Side-chain changes in a minibinder against Proteophosphoglycan 5

The starting design was a helical minibinder of 77 residues, modelled against Proteophosphoglycan 5 from Actinomycetes, or possibly one domain of that protein.

Target sequence: MALVEVELPDPRRMRGRWAAFAAVCAARGWGDNCHADGPVWHYDDGGGNWADLHLIGDRAVLLGHDHEYSETYYATSAQYFEEPETDLLAGAPQWWAGPVRTTLATGAWVGFVYGFEDGGWLRAPYDLDDGFDSVNLPAADDLRCRELIVEFTRDAPDGVADPAAVAALVAADADVTEEQVAAVVGRSWDVAAGTAAARRFRA

Starting binder sequence: LSKQTLKYIAFVLYSAAPLSDEKMAETLDKIKKELKENPSGSISKEAFDEALSLAKKYKGKNKQVDSLLNILEEAAQ

Helix 1 of the binder made most of the contacts. Its F11 lay against target residues T76, S77, Y80, F81 and W109, while its Q4, T5, K7 and Y8 met target loop residues, including H67, E68 and Y73. Helix 2 reached target Y80 through K32, and helix 4 touched target A108 through Q64 and target G47 and H67 through I71.

All structures, and all verdicts on stronger, weaker or unchanged binding, came from computation rather than measurement. Each variant was made from the best design so far and compared with it.

1. The first change was F11→R, in helix 1, where the phenyl ring lay among target T76, S77, Y80, F81 and W109. The variant was far inferior by the score and was discarded. No reliable bound arrangement was predicted, probably because a charged, flexible side chain suits this largely aromatic site poorly.

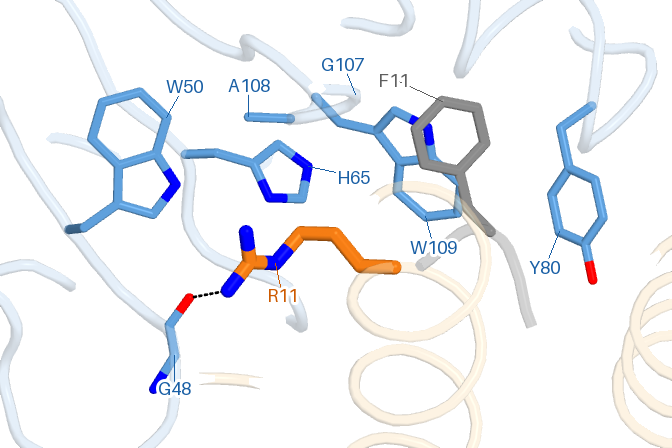
F11→R near target Y80, A108 and W109, with the old side chain in gray, the new one in orange and target residues in blue. Each close-up shows one of several predicted models, with close polar atoms joined by dashes; the discussion ignores those that don't recur across predictions.

2. L68→A shortened a helix 4 residue that had no lasting contact with the target. This variant came out far ahead in the prediction and became the best design so far. The alanine made no steady contact either, but binder K32 now touched target F81 and binder S67 hydrogen-bonded to the backbone of target G48, while binder I71 left target G47. The effect was presumably indirect, perhaps through the way the binder's helices settled together.

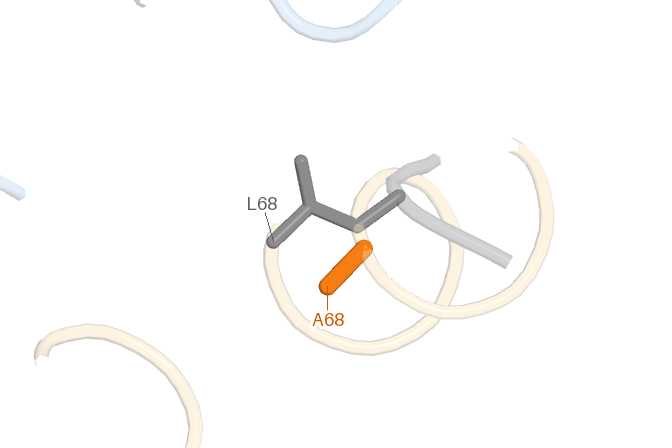
L68→A, with no target residue close enough to be drawn.

3. F11→S put a small hydroxyl-bearing side chain in place of the ring lying against target Y80, F81, W109 and their neighbours. The variant fell far behind in the prediction and was dropped. Again the complex could not be modelled with confidence. Since both a long and a short polar residue had fared badly, the site appeared to need a broad nonpolar surface.

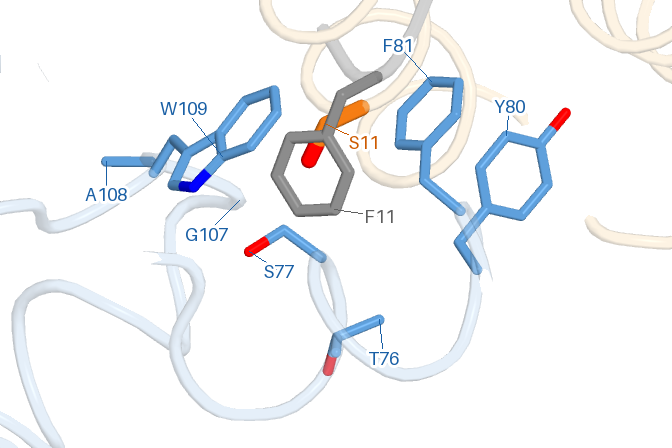
F11→S amid target T76, S77, Y80, F81 and W109.

4. K7→L replaced a helix 1 lysine that hydrogen-bonded to target Y73, formed a salt bridge with target E83 and lay along target F81 and W109. By the score the result was greatly inferior, so lysine stayed. Leucine kept the contacts with F81 and W109 but lost both polar interactions, suggesting that the lysine's charged tip mattered as well as its hydrocarbon stem.

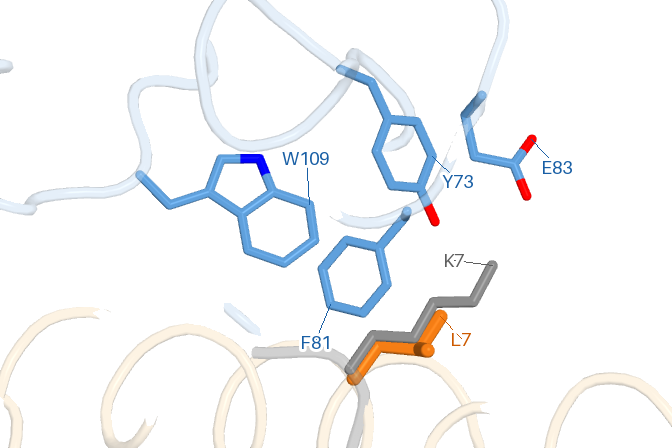
K7→L beside target Y73, F81, E83 and W109.

5. In helix 4, I71→Q exchanged a nonpolar residue resting on target H67 for an amide. The variant came out behind in the prediction and was not kept. Glutamine left H67 and hydrogen-bonded to the backbone of target G47, and binder S2 and T5 gained hydrogen bonds to target E68. These additions apparently did not repay the loss of nonpolar contact with the histidine ring.

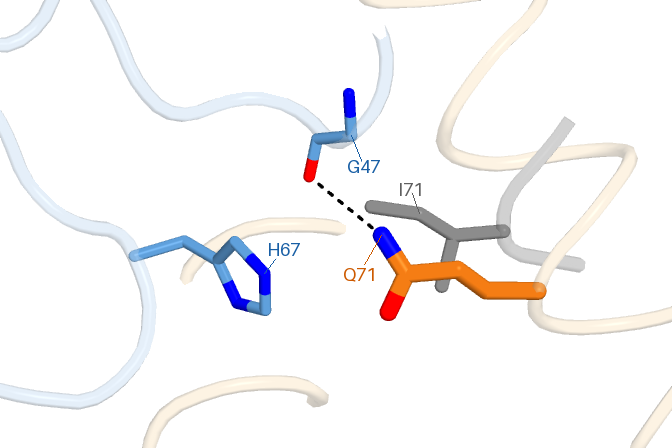
I71→Q near target G47 and H67.

6. S15→M/Q64→R altered helices 1 and 4 together. The serine had rested on target G107, and the glutamine only grazed target W50. The pair was superior by the score, and both changes were carried forward. Methionine still lay on G107, while arginine met target A108 and hydrogen-bonded to the backbone of target T106; binder S67 lost its bond to target G48. Longer side chains may have engaged the target's T106–A108 stretch more fully, but neither change could be credited alone.

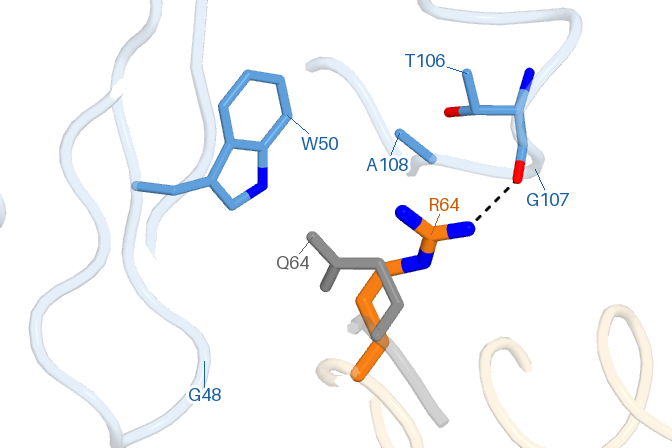
Q64→R with target W50, T106, G107 and A108.

7. Q4→M changed a helix 1 glutamine that touched target E68 and hydrogen-bonded to target Y73 and the backbone of target S70. The prediction was about level, and glutamine was retained. Methionine made neither hydrogen bond but lay against E68 and target W109, so nonpolar contact may have made up for the polar interactions lost.

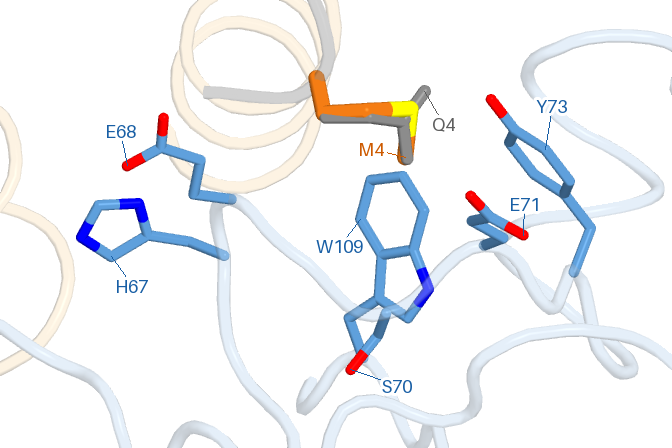
Q4→M among target E68, S70, Y73 and W109.

8. S67→N enlarged a helix 4 residue that only brushed the target's glycine loop, G46–G48. The score hardly distinguished the two designs, and the change was set aside. Asparagine sat more closely against target G47 and G48, but this added contact seemed to be worth little.

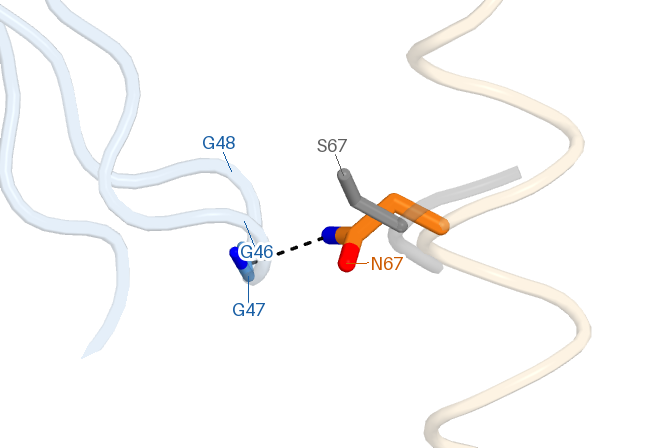
S67→N beside target G46, G47 and G48.

9. K7→M substituted an uncharged chain of similar shape for the lysine that bonded to target Y73 and E83 and lay on target F81 and W109. The variant finished far behind in the prediction and was rejected. It yielded no dependable model of the complex. Together with the leucine result, this suggested that length and hydrophobicity could not stand in for the lysine's amino group.

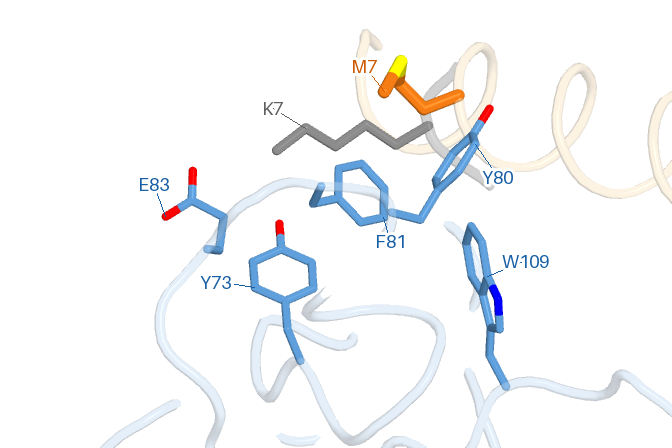
K7→M near target Y73, F81, E83 and W109.

10. S67→Q placed a longer amide where serine made glancing contact with target G46–G48. It scored about the same as the best design so far, which was left unchanged. Glutamine touched target G47 and reached far enough to hydrogen-bond to target D44. A bond made by a flexible side chain may gain little once the costs of ordering it and displacing water are paid.

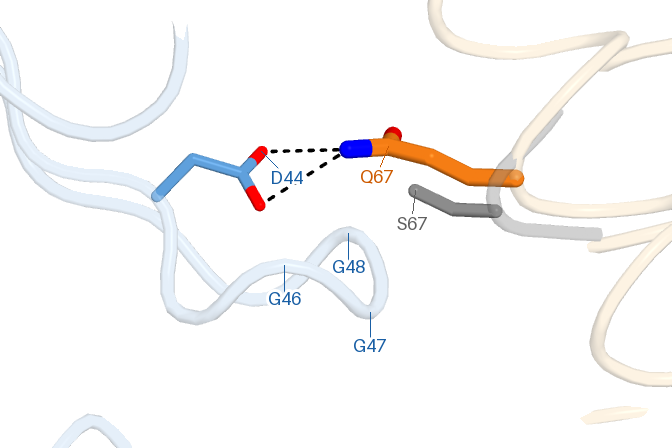
S67→Q with target D44 and G46–G48.

11. L28→A trimmed a helix 2 leucine that had only marginal contact with target Y80. The variant came out ahead in the prediction and became the best design so far. Y80 now formed hydrogen bonds with the backbone of binder A28 and with both the backbone and side chain of binder D29. Binder R64 added a bond to the side chain of target T106, while binder Y8 lost contact with target W109. Removing bulk probably let the tyrosine approach helix 2 more closely.

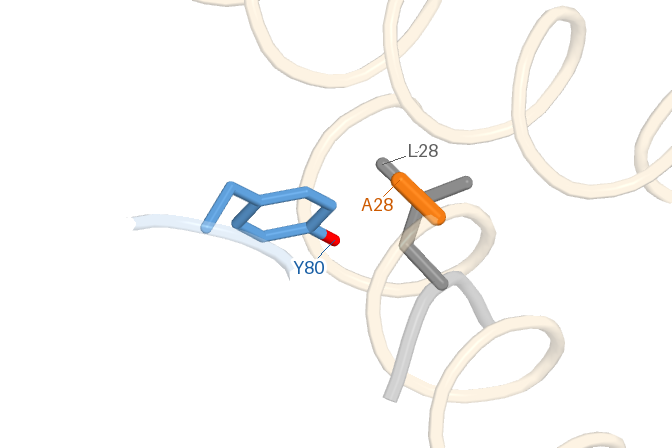
L28→A next to target Y80.

12. N70→T replaced a helix 4 asparagine that hydrogen-bonded to the backbone of target G46. The variant was neither superior nor inferior by the score and was not adopted. Threonine scarcely reached G46, while binder T5 gained a backbone-to-backbone hydrogen bond with target H67. Either the original bond contributed little or the new one offset its loss.

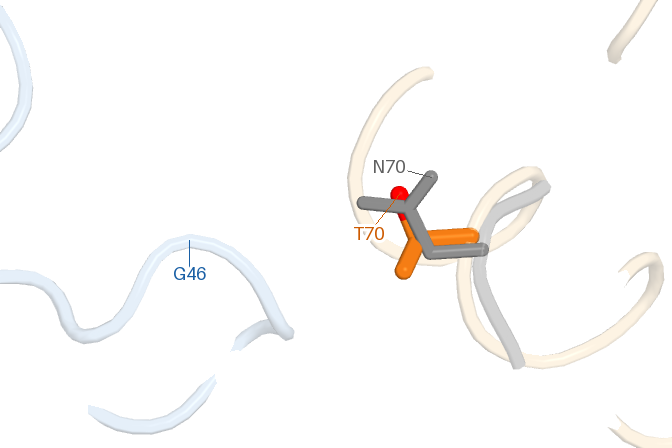
N70→T beside target G46.

13. Q4→H/F11→Y changed two helix 1 residues. The glutamine had contacted target E68, S70 and Y73, and the phenylalanine target T76, S77, Y80, F81, A108 and W109. The combination was inferior by the score, and neither change was kept. Histidine touched E68 and S70 and preserved the bond to the S70 backbone, but lost the one to Y73. Tyrosine kept the ring's contacts except A108, and binder T5 gained a backbone bond to target H67. The added hydroxyl may have been awkward to bury, although the histidine could also have been responsible.

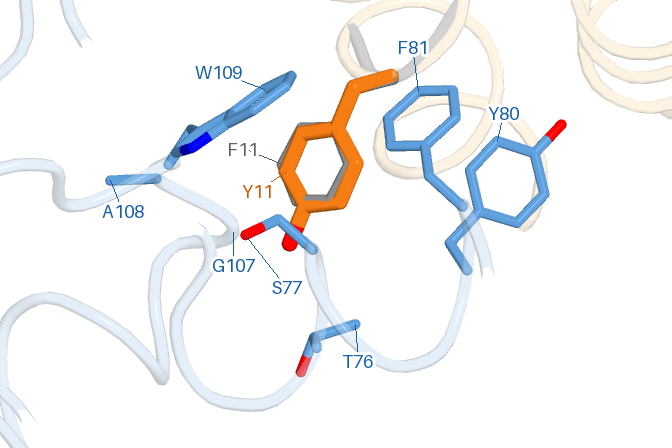
F11→Y among target T76, S77, Y80, F81, A108 and W109.

14. N70→S put a shorter polar residue in place of the asparagine bonded to the backbone of target G46. The prediction showed no real difference, so asparagine remained. Serine made only faint contact with G46, and no compensating contact appeared, which suggested that this hydrogen bond was dispensable.

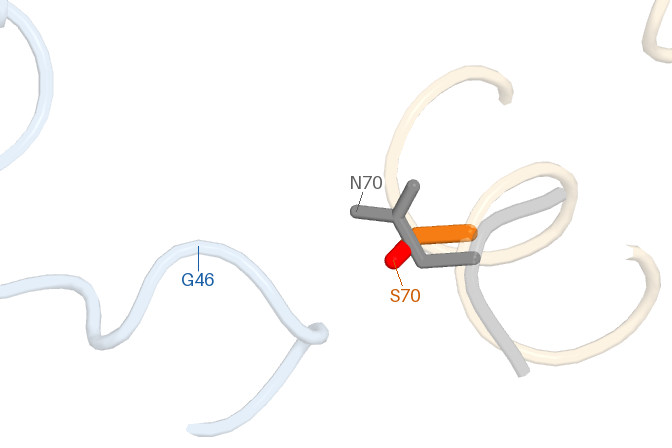
N70→S near target G46.

15. K32→A removed most of a helix 2 side chain that lay on target Y80 and F81 and hydrogen-bonded to the Y80 backbone. The two designs were roughly tied by the score, and the lysine was kept. Alanine lost the bond but still touched both rings. Closeness to these aromatic residues thus seemed to matter more here than charge, in contrast to binder position 7.

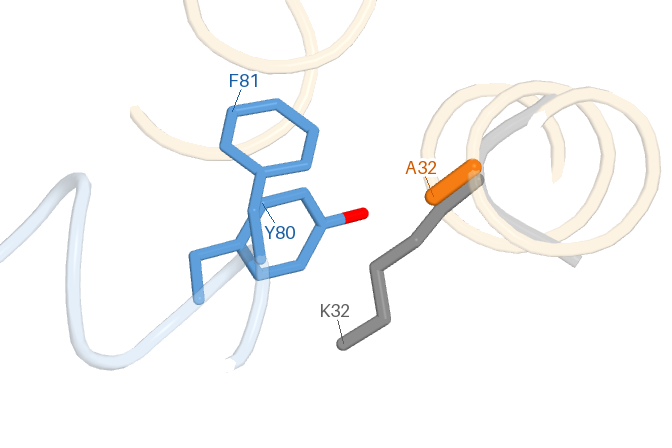
K32→A against target Y80 and F81.

16. A10→I/R64→A enlarged a helix 1 alanine that skimmed target Y80 and F81, and shortened the helix 4 arginine that bonded to target T106 and touched target A108. The variant came out behind in the prediction and was discarded. Isoleucine pressed against both rings, but binder A64 had no stable target contact, and the hydrogen bonds from binder A28 and D29 to Y80 disappeared. Loss of the arginine, crowding of Y80 by isoleucine, or both could account for the result.

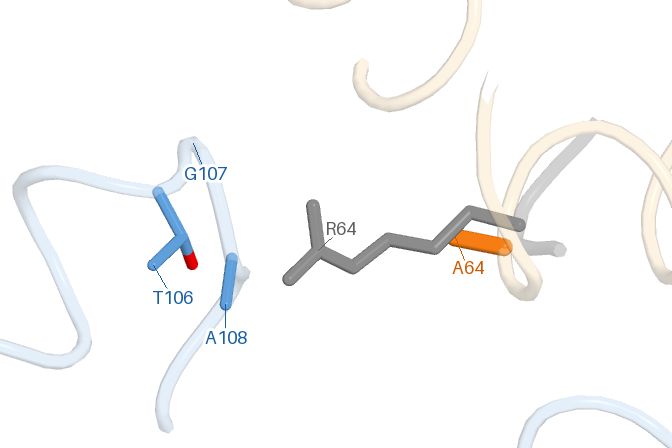
R64→A near target T106, G107 and A108.

17. I71→V removed one carbon from the helix 4 residue resting on target H67. The variant drew about level in the prediction, and isoleucine stayed. Valine kept the H67 contact and also touched target G47. Set beside the glutamine result, this implied that nonpolar character mattered more than exact size.

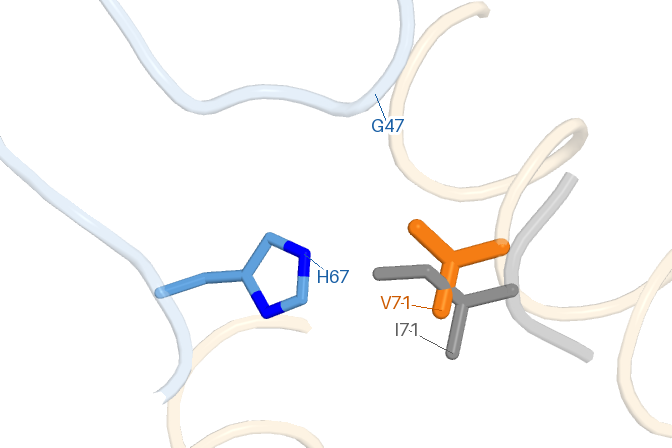
I71→V with target G47 and H67.

18. Q4→R introduced a positive charge where glutamine touched target E68 and hydrogen-bonded to target Y73 and the backbone of target S70. The score was essentially unchanged, and the variant was not taken forward. Arginine kept these interactions and also lay against target E71 and Y73. It formed no salt bridge with either glutamate, which may explain why its charge brought no advantage.

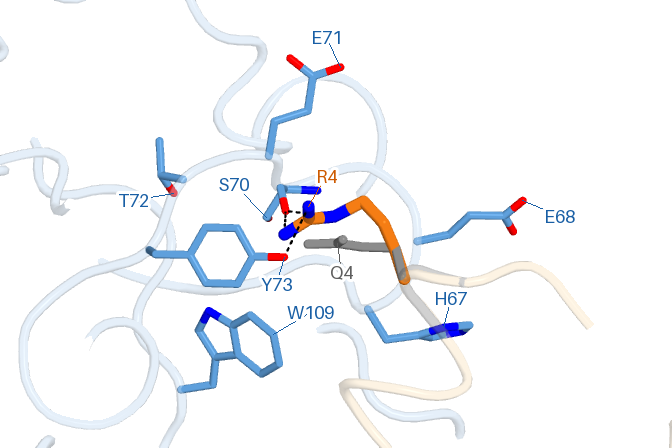
Q4→R among target E68, S70, E71 and Y73.

The best design overall was variant 11, which carried S15→M/L28→A/Q64→R/L68→A. It came out far ahead of the starting design in the prediction, and its interface was modelled with confidence. That model also showed a salt bridge from binder K36 to target E82, and binder K63 contacting target D32 and D44, though neither lysine was varied.

Final binder sequence: LSKQTLKYIAFVLYMAAPLSDEKMAETADKIKKELKENPSGSISKEAFDEALSLAKKYKGKNKRVDSALNILEEAAQ

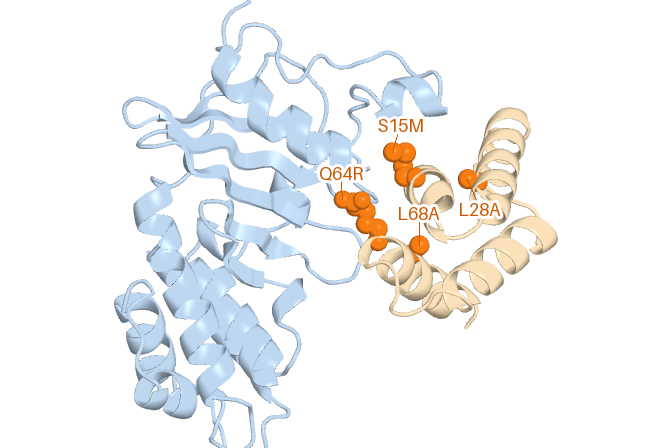
The whole final complex, with the target in pale blue, the binder in pale orange and the side chains that differ from the start as orange spheres.

For this target, the predictions favored two anchors on binder helix 1: phenylalanine at position 11, against target Y80, F81 and W109, and lysine at position 7, reaching target Y73 and E83. They also favored a nonpolar isoleucine or valine at binder position 71, against target H67, and the pair of binder M15 and R64 along target T106–A108. Alanine was preferred to leucine at binder position 28, where it seemed to leave room for target Y80, and at binder position 68, where it acted without steady target contact.

Binder positions 4, 32, 67 and 70 tolerated the single changes tried, and gaining or losing a hydrogen bond there made little predicted difference. The predictions argued most strongly against arginine or serine at binder position 11 and nonpolar replacements for the lysine at position 7. They also weighed against glutamine at position 71 and the combinations Q4→H/F11→Y and A10→I/R64→A.